Client: The target is a CheY-like chemotaxis protein from the Rhizobium/Agrobacterium group: MQQNTHEKPIVVLIVEDDALIRMDVADYISRPDITTLEAANADEALQILSERSDVDVIFTDVNMPGSMDGLQLAERVRELQSEIGIIIASGMVRVARSTLPSNAVFYEKPYDLEEVSASIRKLAHAA

The starting nanobody, numbered sequentially, is: DVQLVESGGGLVQPGGSLRLSCAASESIIGKGAMAWYRQGPGEQRELVAVITLFDKIRYADSVKGRFTISRDNAKNMVYLLMSNLRPEDTAVYYCNRSEYGPWGQGTQVTVSS

Here is the predicted structure of the unmutated complex.
Amino acid sequence: MQQNTHEKPIVVLIVEDDALIRMDVADYISRPDITTLEAANADEALQILSERSDVDVIFTDVNMPGSMDGLQLAERVRELQSEIGIIIASGMVRVARSTLPSNAVFYEKPYDLEEVSASIRKLAHAA
Amino acid sequence: DVQLVESGGGLVQPGGSLRLSCAASESIIGKGAMAWYRQGPGEQRELVAVITLFDKIRYADSVKGRFTISRDNAKNMVYLLMSNLRPEDTAVYYCNRSEYGPWGQGTQVTVSS
Repeated sequence: MQQNTHEKPIVVLIVEDDALIRMDVADYISRPDITTLEAANADEALQILSERSDVDVIFTDVNMPGSMDGLQLAERVRELQSEIGIIIASGMVRVARSTLPSNAVFYEKPYDLEEVSASIRKLAHAA
Repeated sequence: DVQLVESGGGLVQPGGSLRLSCAASESIIGKGAMAWYRQGPGEQRELVAVITLFDKIRYADSVKGRFTISRDNAKNMVYLLMSNLRPEDTAVYYCNRSEYGPWGQGTQVTVSS
């Protein structure tokens, strides 16, 4: 079991194309023990992940412009780094399918940010 | 859909002050982040100030210390108090809930001697 009880904060990458929504989520999630990073699309998110090894959790919206949507991004992240926790948020109700990344946590909008924060901590501590 | 209407612009001398207002047609100001943007002649629209759902405030570096964003949820209003205005602050100012629009007519601020 990995426990990160040292002073190092949990690092969450928030992927959301709407800048105001992205700032709201980042502001709400940010805590003394949670540091947020922001990306406007999947390409920016992948660039950040290529430059940093300390991202613990990715929180992504499904509907995003660019080369891939949030589900495709989540699948790509799982392939590249199996340790990163994945939270997916969607405004659409979809039937769950085997093509979703395993161990991803899924939230239908509107979601409860307290529940999202709890999921972040749980995923960052997962063994 | 909610309509957002900007007002309070005008002609002002350098060093002057203006207070911009943003009125919403429905009770939405306290339900998410609100922002002010501006667009100068021939320029792209740029973010000026944000107030988040939990009242955390962010400003563009160019306006820090001179501009103050605030809101009044009971009156469904967002404000931008602009002080120590400079010619480079000349622009049409817009408020919005999303950088993707829809955009209102905005309010013109002109800083000129």

Consultant: All structures and binding effects here are model predictions, untested by any assay.

Client: What does the binder swap L53A do?

Consultant: Predicted affinity is lower. In CDR2, L53 hydrogen-bonds through its backbone to target D24. Alanine could too, so the longer side chain may matter, but the variant cannot be placed reliably.

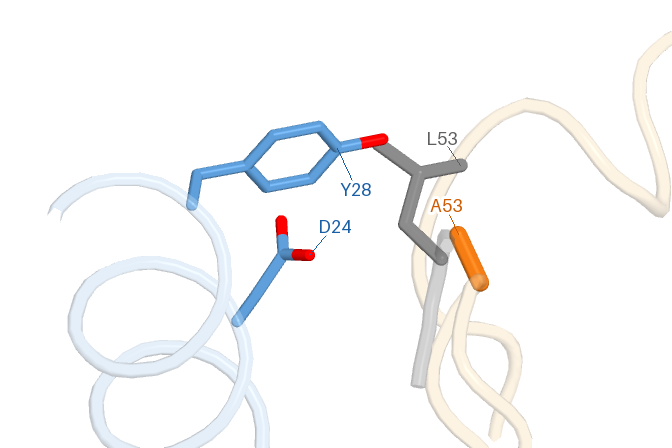
L53A near target D24 and Y28, with the old side chain gray, the new one orange and target residues blue. Throughout, dashed lines are the polar contacts of just the one model drawn; the text goes by what most predictions agree on, which may be fewer bonds.

Client: And R58K+S98M+E99Y?

Consultant: They are predicted to destabilize the complex. Originally, R58 meets target M23 and forms a salt bridge with E38, while S98 hydrogen-bonds to target D18. Methionine lacks serine's hydroxyl, though an uncertain pose leaves the cause open.

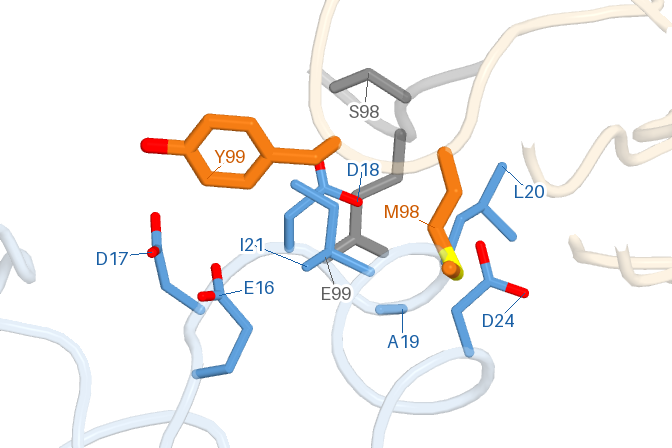
S98M and E99Y overlaid on the earlier pose, near target D17, D18 and A19.

Client: What about A35T in CDR1?

Consultant: It is expected to reduce affinity. A35 rests against target L20. No dependable pose emerges, but a branched, more polar residue may fit poorly against that leucine.

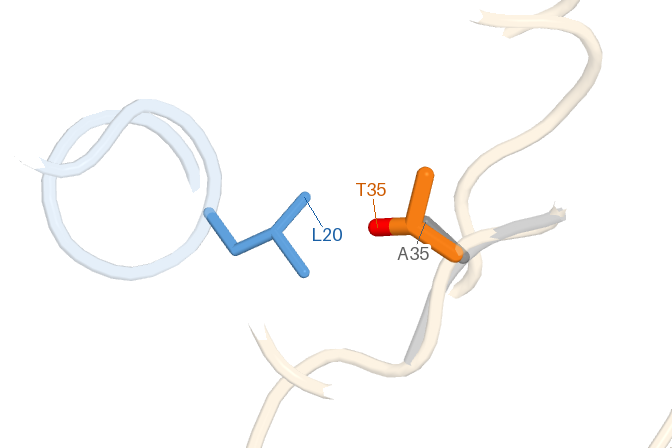
A35T overlaid on the earlier pose, beside target L20.

Client: How does E99W fare in CDR3?

Consultant: Predicted affinity drops. E99 only grazes target D17, D18 and A19, and tryptophan's placement is unclear, so the contacts don't explain the loss.

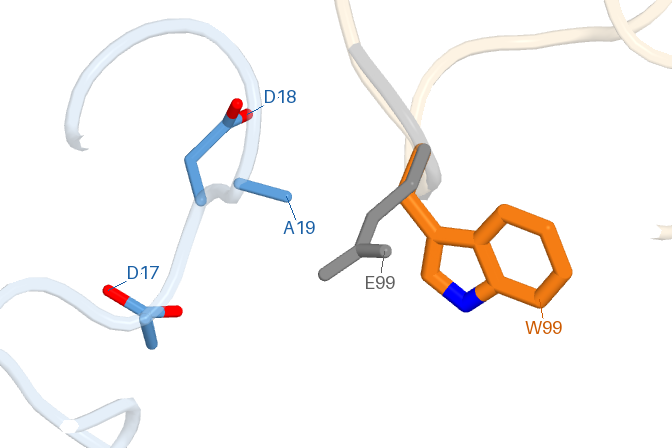
E99W overlaid on the earlier pose, near target D17, D18 and A19.

Client: Next is G32Y+F54L+S98K.

Consultant: This set is expected to reduce affinity. It alters a glycine skimming target D24, a ring against target Y28 and the serine bonded to target D18. Without a trustworthy pose, I can't single one out. The starting design remains the current lead.

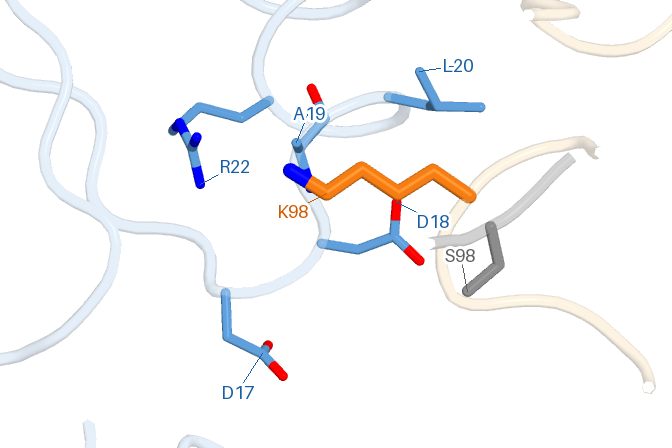
S98K overlaid on the earlier pose, near target D17, D18 and A19.

Client: What happens with A33G+F54L?

Consultant: Predicted affinity is higher, and this becomes the current lead. G33 gives up alanine's contact with target L20 but keeps the backbone hydrogen bond to D24. L54 touches target D27 as well as Y28, and binder L53 now reaches Y28 too. The loops may settle better with smaller residues, though neither swap is tested alone.

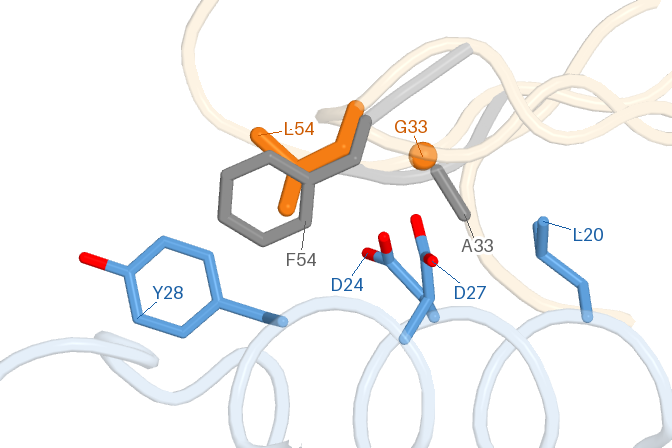
A33G and F54L near target L20, D24, D27 and Y28, with the old binder overlaid on the new pose.

Client: On that design, what about I51L+T52R+Y100F?

Consultant: Predicted affinity is far lower, with no reliable pose. I51 has no lasting target contact, but T52 nestles against target M23, D24 and D27, hydrogen-bonding to D27, and Y100 hydrogen-bonds to target D17. Arginine may crowd the first site, and phenylalanine lacks a hydroxyl for the second.

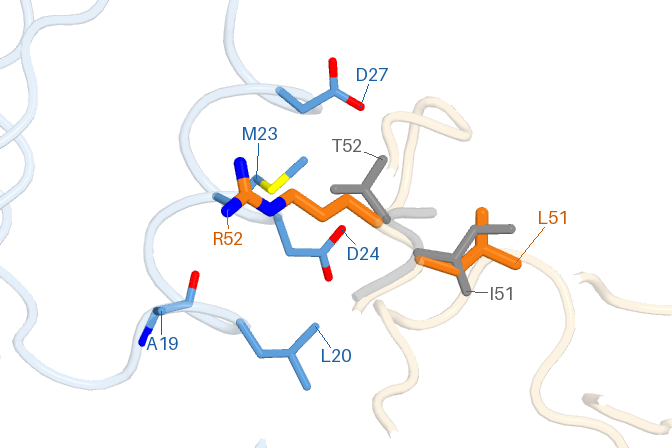
I51L and T52R overlaid on the earlier pose, near target M23, D24 and D27.

Client: And I57L+E99I+Y100L?

Consultant: They are predicted to destabilize the complex greatly. I57 only brushes target M23. E99 sits near the like charges of target D17 and D18, yet makes a backbone hydrogen bond to D18. Two greasy residues may suit this acidic loop poorly, but the new geometry is unresolved.

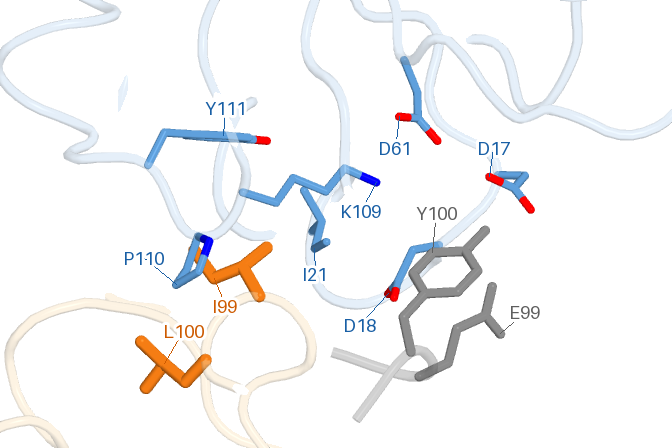
E99I and Y100L overlaid on the earlier pose, near target D17, D18 and I21.

Client: What comes of G32S+L53P+R97I?

Consultant: A large loss of affinity is predicted, again without a clear pose. G32 and R97 hardly contact the target. Proline lacks a backbone NH, so it could break position 53's hydrogen bond to target D24, though its effect isn't isolated.

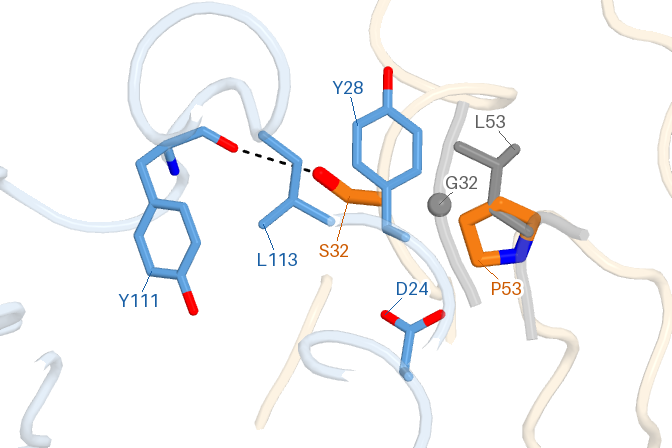
G32S and L53P near target D24 and Y28.

Client: How about L53R?

Consultant: It is expected to enhance affinity greatly, and becomes the current lead. Arginine keeps leucine's backbone bond to target D24 and its contact with Y28, and adds a salt bridge to D24. Its long stem and positive tip seem well matched to an aromatic ring beside an acid.

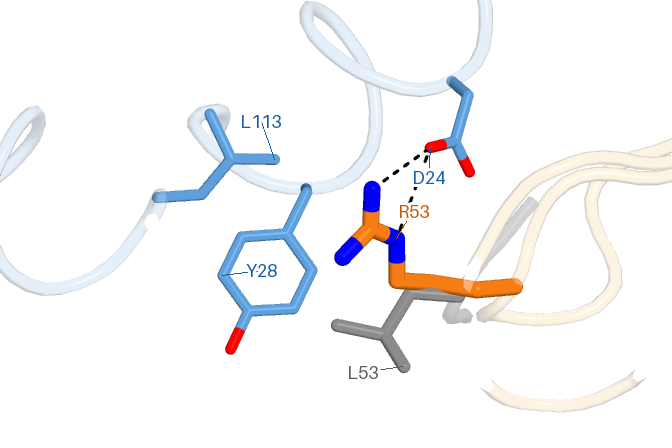
L53R near target D24, Y28 and L113.

Client: Then I57T?

Consultant: Predicted affinity is essentially unchanged, so the current lead stays. Both side chains merely skim target M23. A salt bridge from binder R58 to target E38 reappears, without evident benefit.

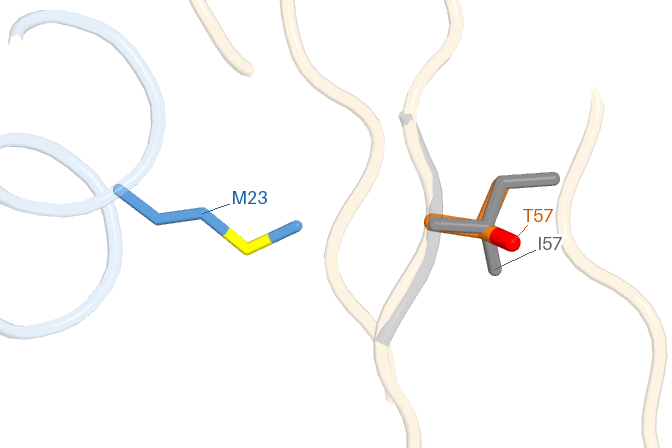
I57T beside target M23.

Client: What does G33V+K56H+S98M do?

Consultant: Predicted affinity falls sharply. V33 adds contacts with target L20 and D24, but H56 loses lysine's hold on M23 and D27, and M98 trades the D18 hydrogen bond for contact with target I21. The pose shifts, and binder T52 loses touch with M23 and D24. The new packing apparently cannot repay those losses.

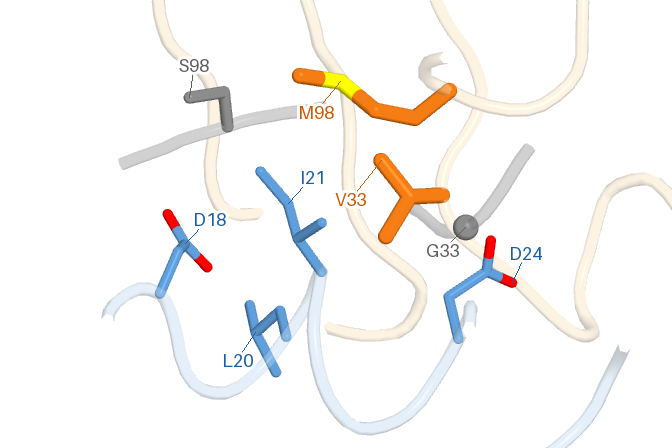
G33V and S98M near target D18, L20, I21 and D24.

Client: And G33V+T52I+R58M?

Consultant: This is predicted to destabilize the complex severely. V33 again meets target L20 and D24, but I52 loses threonine's hydrogen bond to D27, and M58 scarcely reaches M23. Binder R53 also loses its backbone bond to D24. Despite new contacts around target D18 to L20, CDR2 seems to loosen. Valine may act as a wedge, but it is never tested alone.

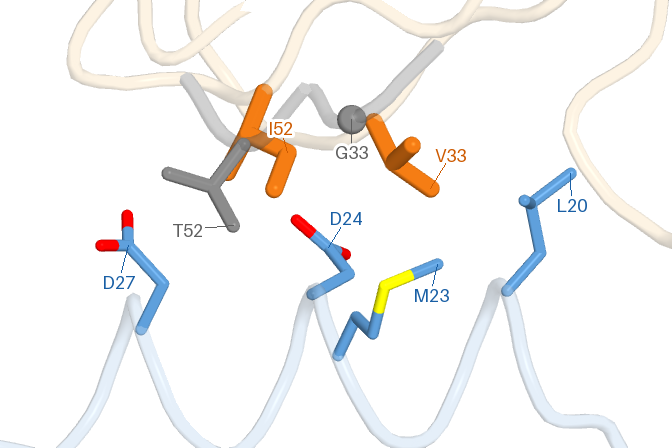
G33V and T52I near target L20, M23, D24 and D27.

Client: What about R58F+R97Q+Y100K?

Consultant: The combination is expected to enhance affinity, making it the current lead. K100 replaces tyrosine's hydrogen bond to target D17 with a salt bridge. F58 lies against target M23 as arginine did, and aromatic rings generally pair well with methionine. Q97, like R97, only grazes target L20 and I21. Binder T52 and K56 lose contact with M23.

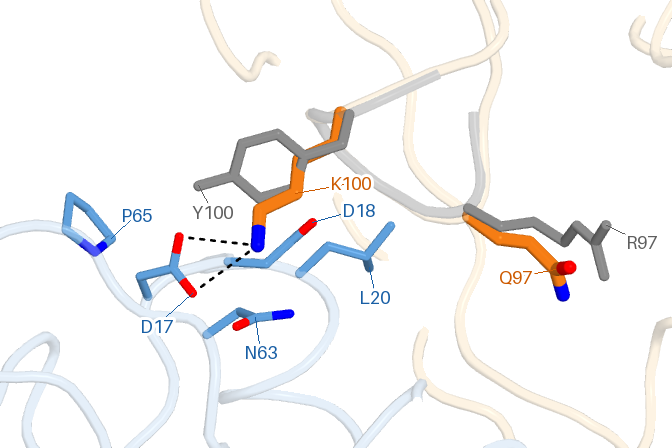
R97Q and Y100K near target D17, D18, L20 and N63.

Client: From there, R53S?

Consultant: Predicted affinity is lower. Serine keeps the backbone bond to target D24 and adds a side-chain hydrogen bond, but loses the salt bridge and the Y28 contact. That suggests both charge and reach matter here.

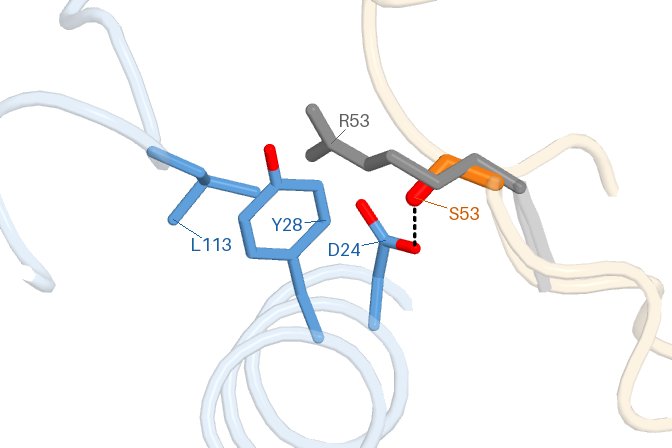
R53S near target D24, Y28 and L113.

Client: What does K100Y show?

Consultant: Predicted affinity is about the same, and the current lead keeps lysine. Tyrosine hydrogen-bonds to target D17 and rests against D17 and D18, apparently matching the salt bridge. The gain in that earlier three-swap step therefore probably owes more to R58F, R97Q or both.

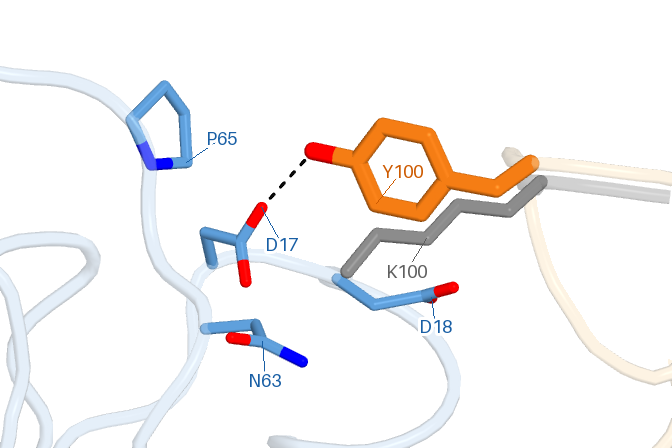
K100Y near target D17, D18 and N63.

Client: And T52Q+F58W+Q97S?

Consultant: They are expected to reduce affinity markedly. Q52 still touches target D24 and D27 but loses the D27 hydrogen bond, while W58 loses the M23 contact. S97 stays peripheral. CDR3 gains contacts with target D18 and A19, seemingly too little to offset the poorer CDR2 fit.

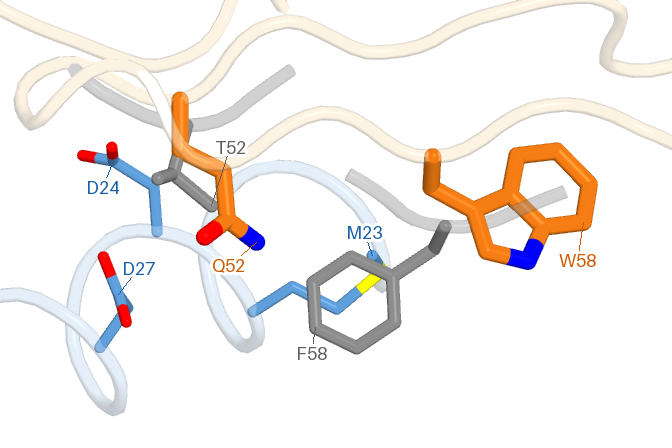
T52Q and F58W near target M23, D24 and D27.

Client: Which design is best overall?

Consultant: It carries A33G+L53R+F54L+R58F+R97Q+Y100K, with a confidently modelled interface and far higher predicted affinity than the start: DVQLVESGGGLVQPGGSLRLSCAASESIIGKGGMAWYRQGPGEQRELVAVITRLDKIFYADSVKGRFTISRDNAKNMVYLLMSNLRPEDTAVYYCNQSEKGPWGQGTQVTVSS

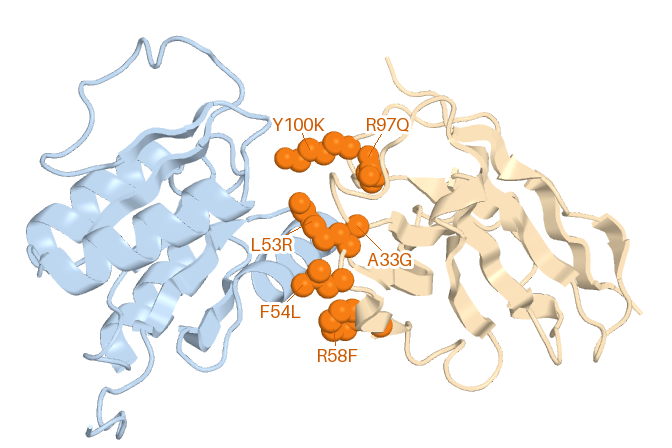
The final complex, with the target pale blue, the binder pale orange and side chains that differ from the start as orange spheres.

Client: So what does this target want from a binder?

Consultant: The predictions favor polar partners for its aspartates and snug packing on the helix residues L20, M23 and Y28. The clearest preference is binder R53, which pairs with target D24 and reaches Y28. Binder G33 offers its backbone to D24, T52 offers a hydroxyl to D27, and L54 and K56 pack alongside. Binder A35, V50 and F58 cover target L20 and M23. At the target's acidic loop, the predictions favor binder S98 for D18, and lysine or tyrosine at 100 for D17.

They disfavor short side chains at binder position 53, threonine at 35 and tryptophan at 99. Larger residues at 33, 52 or 98, proline at 53, tryptophan at 58 and purely hydrophobic residues at 100 also look risky, though that evidence comes only from combined swaps.